User: My target is V-type ATP synthase subunit F from unclassified Bacillota: MHKIAVIGDEDSILGFRALGVSVFPVRSGKEAETALRSAARQGYAVIYITEGYAGEIIDAITEYGRKPLPVVLTIPDFRGNRGAAMEKIRRTVEKALGADILFGKEGNA

My starting design is a 77-residue minibinder: SIEKLQLIFAVMQQIQYEKGGSVSPLRKLLRVIEDSGAFSRDEIRRVKLAIRYFASGKKDEALRIVEELLEEAARAQ

The predicted pose of the binder on its target:
Amino acid sequence: MHKIAVIGDEDSILGFRALGVSVFPVRSGKEAETALRSAARQGYAVIYITEGYAGEIIDAITEYGRKPLPVVLTIPDFRGNRGAAMEKIRRTVEKALGADILFGKEGNA
Amino acid sequence: SIEKLQLIFAVMQQIQYEKGGSVSPLRKLLRVIEDSGAFSRDEIRRVKLAIRYFASGKKDEALRIVEELLEEAARAQ
Repeated sequence: MHKIAVIGDEDSILGFRALGVSVFPVRSGKEAETALRSAARQGYAVIYITEGYAGEIIDAITEYGRKPLPVVLTIPDFRGNRGAAMEKIRRTVEKALGADILFGKEGNA
Repeated sequence: SIEKLQLIFAVMQQIQYEKGGSVSPLRKLLRVIEDSGAFSRDEIRRVKLAIRYFASGKKDEALRIVEELLEEAARAQ
């Protein structure tokens, strides 16, 4: 089983928990690098890092880019994961799992 | 499995938001997909096709393939 992690500020990454992705909230570039190296040691196959922190730790990310694993991907900070593609993904997963509340909008009650 | 949905989502995210046009992260994701054992040969072929479309600058075609894969995988859950 391959595991996926996401590293970033809490606001940008909270929604990934609904997809079963392990979330690593960080508050600095130093914490982001520590989280990246820790996730790599734990055998995460895919590691997302939000843009702001990715820019602060480019050397560490480049180091992993030479390796087959982990796959380190940069995602937008400004909630780019809430775009049309992400919304379609969320709806598709909710429909399949019957878990409207798990991925649902707040205030839907 | 949720692993399958997560890996398809990773491919979609990379195609949708990659600014530099680099195909290297997608090739690494393909390797993870192949090693997972969660994808049929046909599904792997379609991921490869999506990566080829992306590498050719045909982002919309690549996204369409991956969206179909996602919908199919979600239905199978």

Where does it sit?

Expert: Binder helix 1 lies along a largely hydrophobic surface that includes target Phe16, Leu19, Leu73 and Ile89. Helix 2 meets target His2, Val46 and Val71, while helix 4 reaches target Lys88 and Ile89. All structures and binding outcomes here are computed predictions, not measurements.

User: Binder Phe9 touches target Phe16, Leu19, Met86 and Ile89, Val32 touches target His2, and Leu70 touches target Ile89. What do Phe9Trp, Val32Trp and Leu70Glu do together?

Expert: The variant ranks lower and has no reliable pose. Added bulk or a charge beside a hydrophobic surface could be responsible.

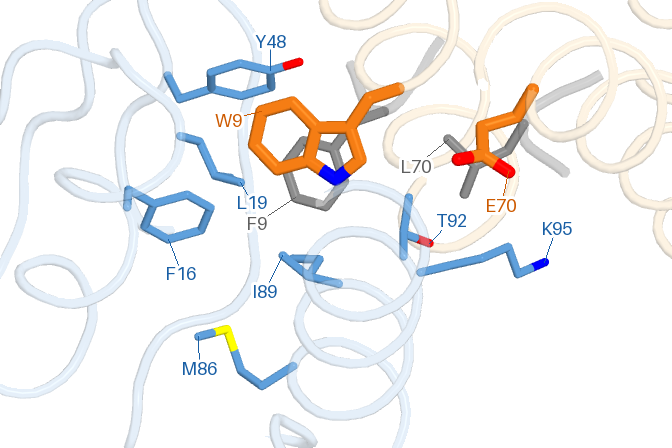
Phe9Trp and Leu70Glu near target Phe16, Leu19 and Ile89, with old side chains gray, new ones orange and target residues blue. Here and below, any dashes link polar atoms that lie close in one sampled model; a bond that most other predictions lack is treated as absent in the text.

User: What about Arg31Trp with Val32Gln? Of the two old residues, only Val32 has a steady partner, target His2.

Expert: The pair is predicted to be damaging. The binder cannot be placed with confidence, so contacts offer no explanation.

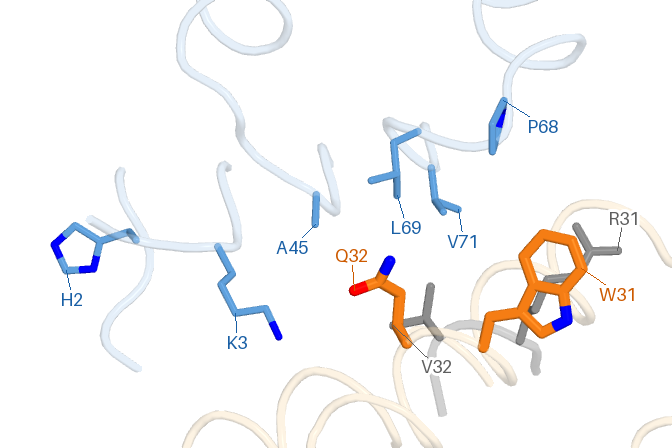
Val32Gln and Arg31Trp near target His2, Pro68 and Val71.

User: Binder Tyr17 touches target Pro76 and hydrogen-bonds to the target's Gly80 backbone. Leu29 meets target Val46 and Val71, and Glu67 pairs with target Lys88. How do Tyr17Phe, Leu29Phe and Glu67Arg fare?

Expert: Predicted affinity decreases, and the pose is uncertain. Arginine may repel target Lys88, but the three effects cannot be separated.

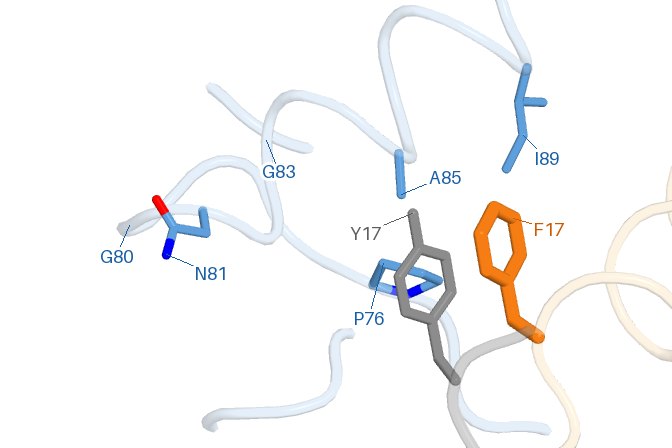
Tyr17Phe near target Pro76, Gly80 and Ile89.

User: And Tyr17Lys alone, replacing that ring against target Pro76?

Expert: It ranks below the start, with no dependable placement. A flexible, charged chain probably substitutes poorly for the ring's packing.

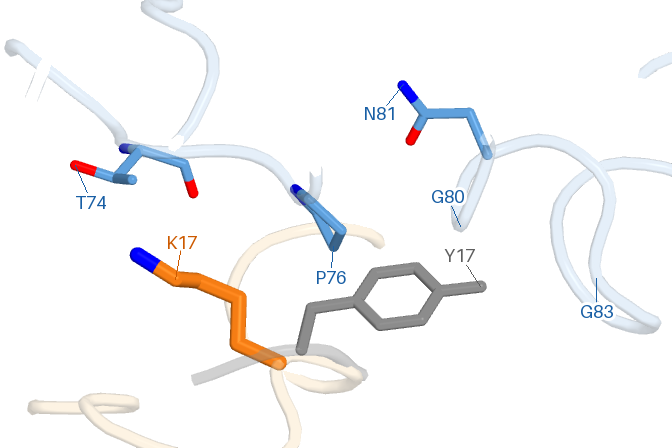
Tyr17Lys, laid onto the earlier pose, near target Pro76 and Gly80.

User: Suppose Tyr17Phe, again at target Pro76, comes with Leu5Ile, where leucine has no steady contact?

Expert: This variant ranks higher and becomes the best design so far. Phe17 nestles against target Pro76, Ala85 and Ile89, while Ile5 grazes target Leu19. The binder's Ala10 backbone gains a hydrogen bond to target Tyr48, and its Glu67 salt bridge is lost. Dropping the hydroxyl may let the ring settle on nonpolar surface, though neither mutation is isolated.

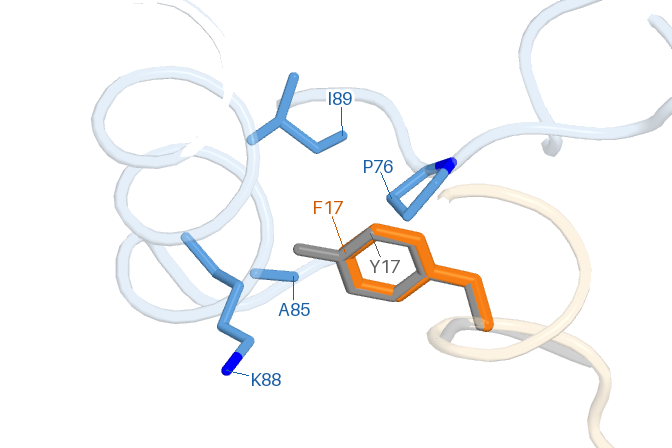
Tyr17Phe near target Pro76, Ala85 and Ile89, with the old binder laid onto the new pose.

User: From there, what about Gln16Asn, Phe17Leu and Val32Glu? Besides those ring contacts, Gln16 touches target Lys88 and Val32 touches target His2.

Expert: They are predicted to be strongly deleterious, and no trustworthy pose emerges. Shorter side chains at binder positions 16 and 17 might lose packing, but the new charge could also matter.

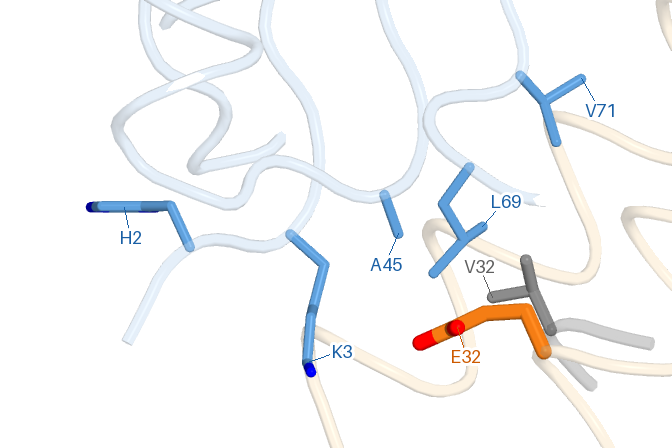
Val32Glu near target His2, Lys3 and Val71.

User: Binder Pro25 brushes target Val71 and Leu73, Val66 has no steady partner, and Glu71 brushes target Lys95. What follows from Pro25Lys, Val66Ala and Glu71Asp?

Expert: Predicted affinity increases, and all three carry forward. Lys25 hydrogen-bonds to the target's Val72 backbone and lies against target Leu73. Binder Ala66 and Asp71 add no contacts, though Ala74 now meets target Ala96. Lysine's reach is a plausible cause, untested on its own.

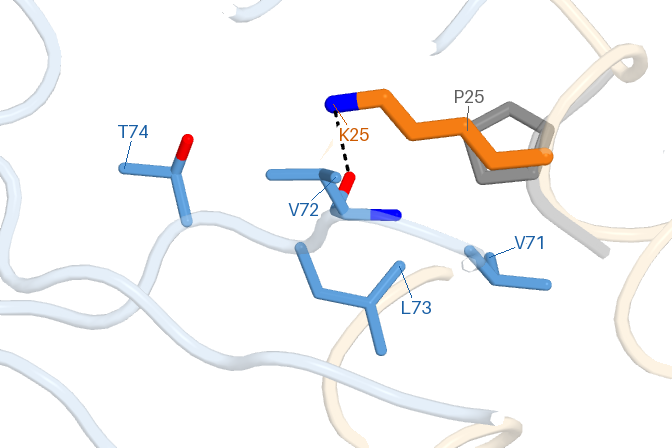
Pro25Lys near target Val71, Val72 and Leu73.

User: Gln16 rests against target Lys88. What does Gln16Arg do?

Expert: It ranks far higher and is now the best design so far. Arg16 hydrogen-bonds to target Thr92 and the backbone of target Lys88. Its length and multiple donors probably let it fasten to two turns of that helix.

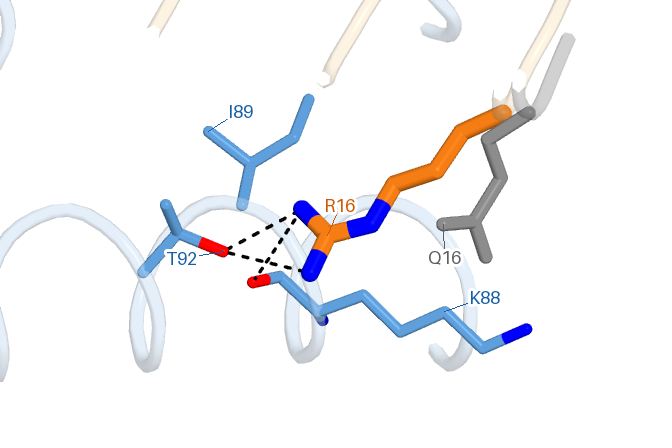
Gln16Arg near target Lys88, Ile89 and Thr92.

User: In this design, Asp71 forms a salt bridge with target Lys95. How about Asp71His?

Expert: The mutation is predicted to be deleterious. Histidine only skims target Lys95 and Ala96, suggesting that the lost charge pairing is useful.

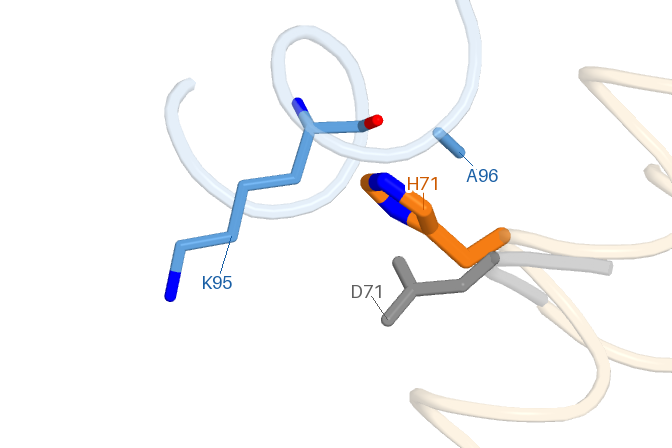
Asp71His near target Lys95 and Ala96.

User: What if Asp71His comes with Arg16Lys, changing the partner of target Lys88 and Thr92 too?

Expert: Predicted affinity decreases sharply. Lys16 touches target Ile89 but makes neither hydrogen bond, and His71 has no lasting contact. Since the drop exceeds that for Asp71His alone, positive charge apparently cannot replace arginine's bonding geometry.

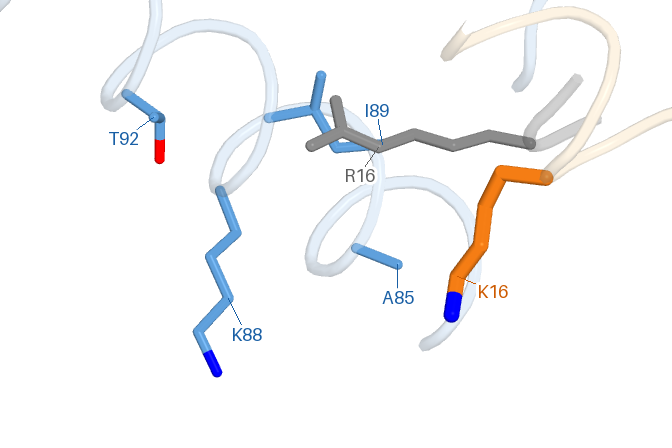
Arg16Lys near target Lys88, Ile89 and Thr92.

User: Phe9 now sits among target Phe16, Leu19, Tyr48, Thr92 and Val93, and Asp71 still pairs with target Lys95. What about Phe9Met with Asp71Glu?

Expert: That variant ranks lower. Met9 keeps all those partners except target Thr92, which also loses its hydrogen bond from binder Arg16. Glu71 makes no salt bridge despite retaining the charge. Either change could contribute.

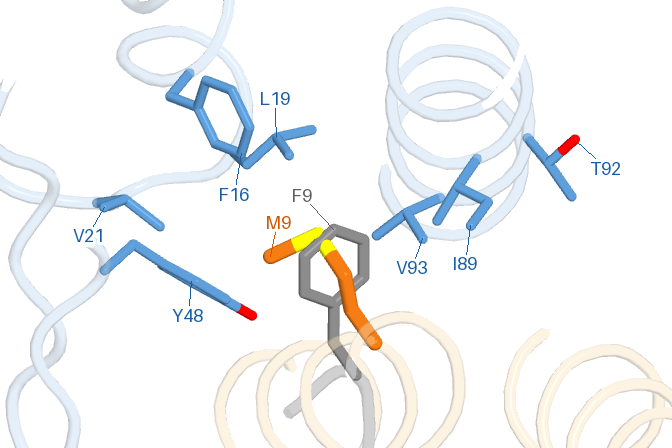
Phe9Met near target Phe16, Leu19, Tyr48 and Val93.

User: Leu7 lightly touches target Ile4 and Val46, and Leu70 rests on target Ala96. How do Leu7Phe and Leu70Ile compare?

Expert: They are predicted to be very damaging. Phe7 presses more fully on target Ile4 and Val46, and Ile70 keeps its partner. However, binder Glu3 loses its bond to the target's His2 backbone, Lys19 its salt bridge to target Glu51, and Leu29 its contact with target Val46. The larger ring may gain local packing by displacing other parts of the interface.

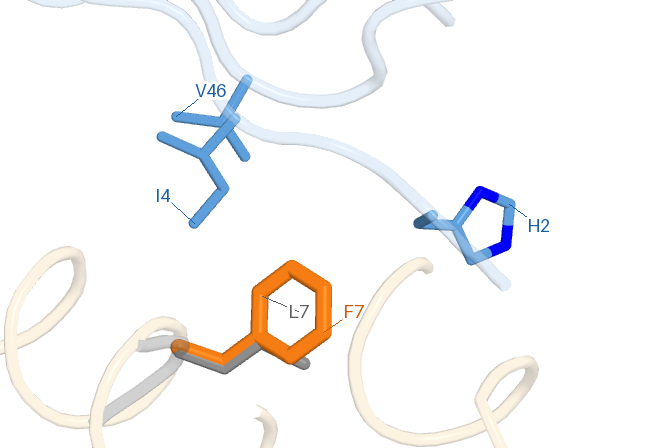
Leu7Phe near target His2, Ile4 and Val46.

User: What does Phe9Leu do alone, in the pocket around target Phe16 and Tyr48?

Expert: It ranks far lower. Leucine retains only target Leu19 and Thr92, and binder Gln6 loses its bond to the target's Gly20 backbone. Hydrophobicity alone seems insufficient without the reach to span this pocket.

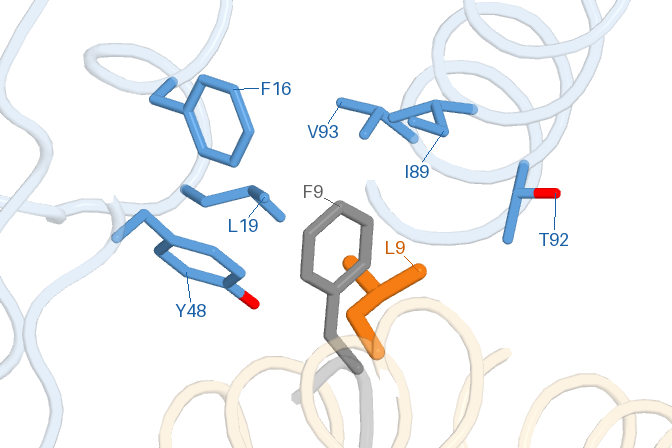
Phe9Leu near target Phe16, Leu19, Tyr48 and Thr92.

User: And Phe9Ser with Arg16Gly, changing both that pocket residue and the donor to target Lys88 and Thr92?

Expert: There is a large decrease in predicted affinity. Ser9 touches only target Ile89, and Gly16 hardly reaches target Ala85. Binder Met12 shifts onto target Ala85, Lys88 and Ile89, apparently without making up for the missing ring and hydrogen bonds.

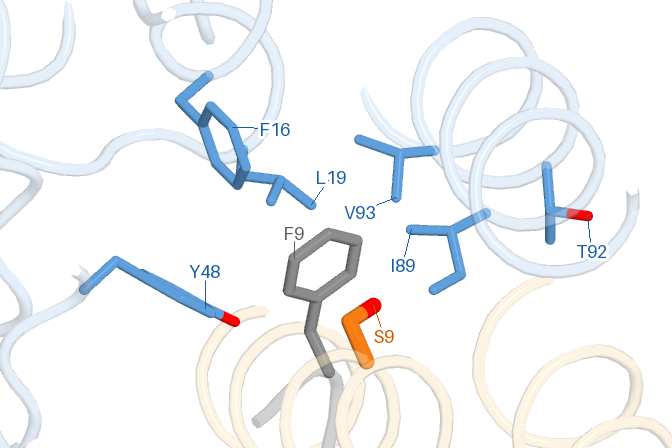
Phe9Ser near target Phe16, Tyr48 and Ile89.

User: Binder Ile2 lies against target Leu19. What happens with Ile2Asp?

Expert: It is predicted to be strongly deleterious. Asp2 holds no steady contact, probably because a carboxylate prefers water to a leucine surface. Even a residue near the chain's end can matter.

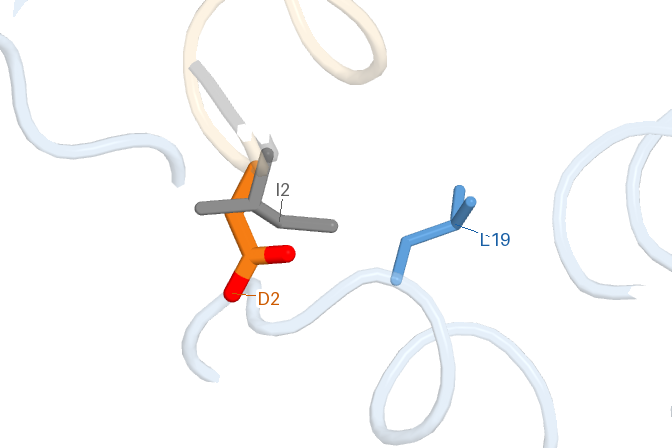
Ile2Asp near target Leu19.

User: Binder Lys19 pairs with target Glu51, close to the like-charged target Arg82, while Leu7 skims target Ile4 and Val46. What about Leu7Ile with Lys19Arg?

Expert: The pair ranks much lower. Arg19 keeps the salt bridge, Ile7 only grazes target Ile4, and binder Leu29 loses target Val46. These modest shifts do not clearly explain so large a drop.

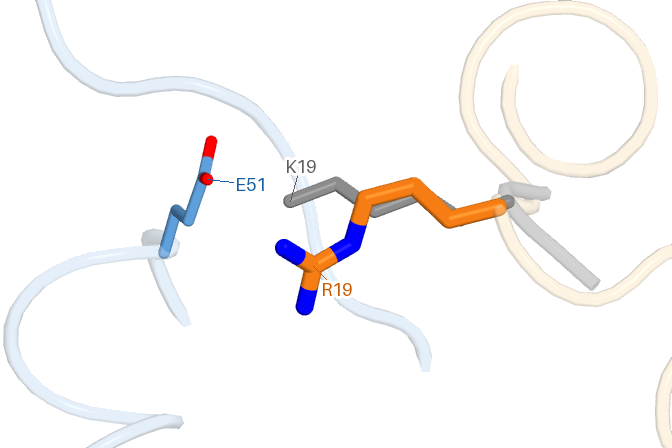
Lys19Arg near target Glu51.

User: Arg16 bonds to target Lys88 and Thr92, Phe17 touches target Pro76, Ala85 and Ile89, and Lys25 bonds to target Val72. How do Arg16Gln, Phe17Tyr and Lys25Asp fare?

Expert: Together they are predicted to be highly damaging. Tyr17 hydrogen-bonds to target Glu51 and contacts target Thr74, Ile75 and Pro76, but Gln16 and Asp25 lose their predecessors' hydrogen bonds. Those losses probably outweigh the new bond, consistent with arginine's earlier advantage over glutamine.

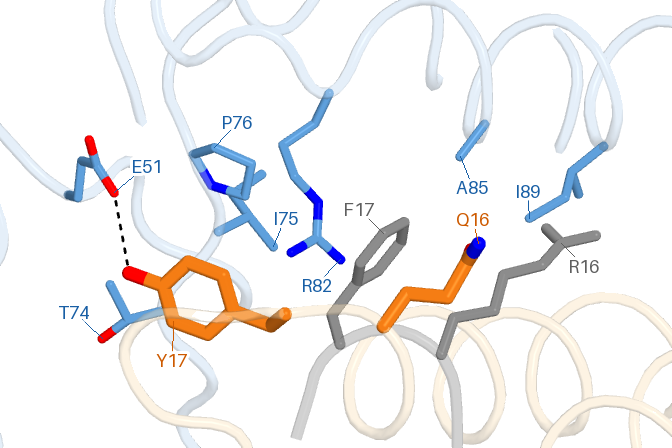
Phe17Tyr and Arg16Gln near target Glu51, Pro76, Ala85 and Ile89.

User: Which design ranks highest overall?

Expert: The one carrying Leu5Ile, Gln16Arg, Tyr17Phe, Pro25Lys, Val66Ala and Glu71Asp, which ranks far above the start and has a confidently predicted interface: SIEKIQLIFAVMQQIRFEKGGSVSKLRKLLRVIEDSGAFSRDEIRRVKLAIRYFASGKKDEALRIAEELLDEAARAQ

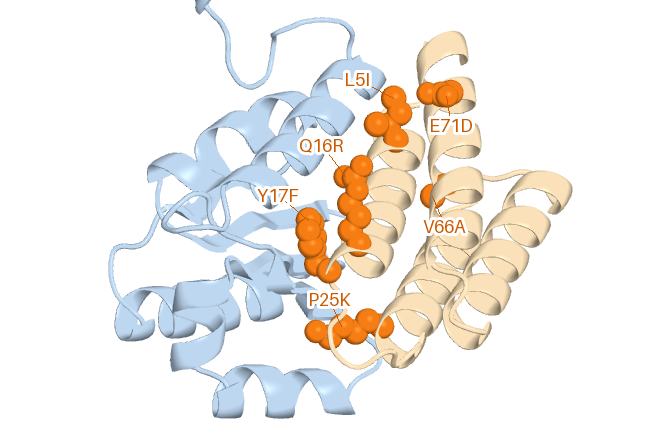
The final complex, with the target pale blue, the binder pale orange and side chains that differ from the start as orange spheres.

User: What does this target want from a binder?

Expert: On binder helix 1, the predictions favor hydrophobic Ile2 against target Leu19, phenylalanine at 9 reaching target Phe16 and Tyr48, and arginine at 16 bonding to target Lys88 and Thr92. On helix 4, they favor aspartate at 71 opposite target Lys95. Single mutations support each choice.

With less certainty, they favor phenylalanine at binder position 17 against target Pro76 and Ile89, and lysine at 25 donating a hydrogen bond to the target backbone. Binder Glu3, Gln6 and Lys28 also bond to that backbone, but are never varied.

The predictions argue against an acidic residue at binder position 2, smaller side chains at 9 or 16, and histidine at 71. Both variants that alter binder Leu7 also rank far lower, although each carries a second mutation. Even a conservative swap or an added contact is best judged by what the rest of the interface keeps.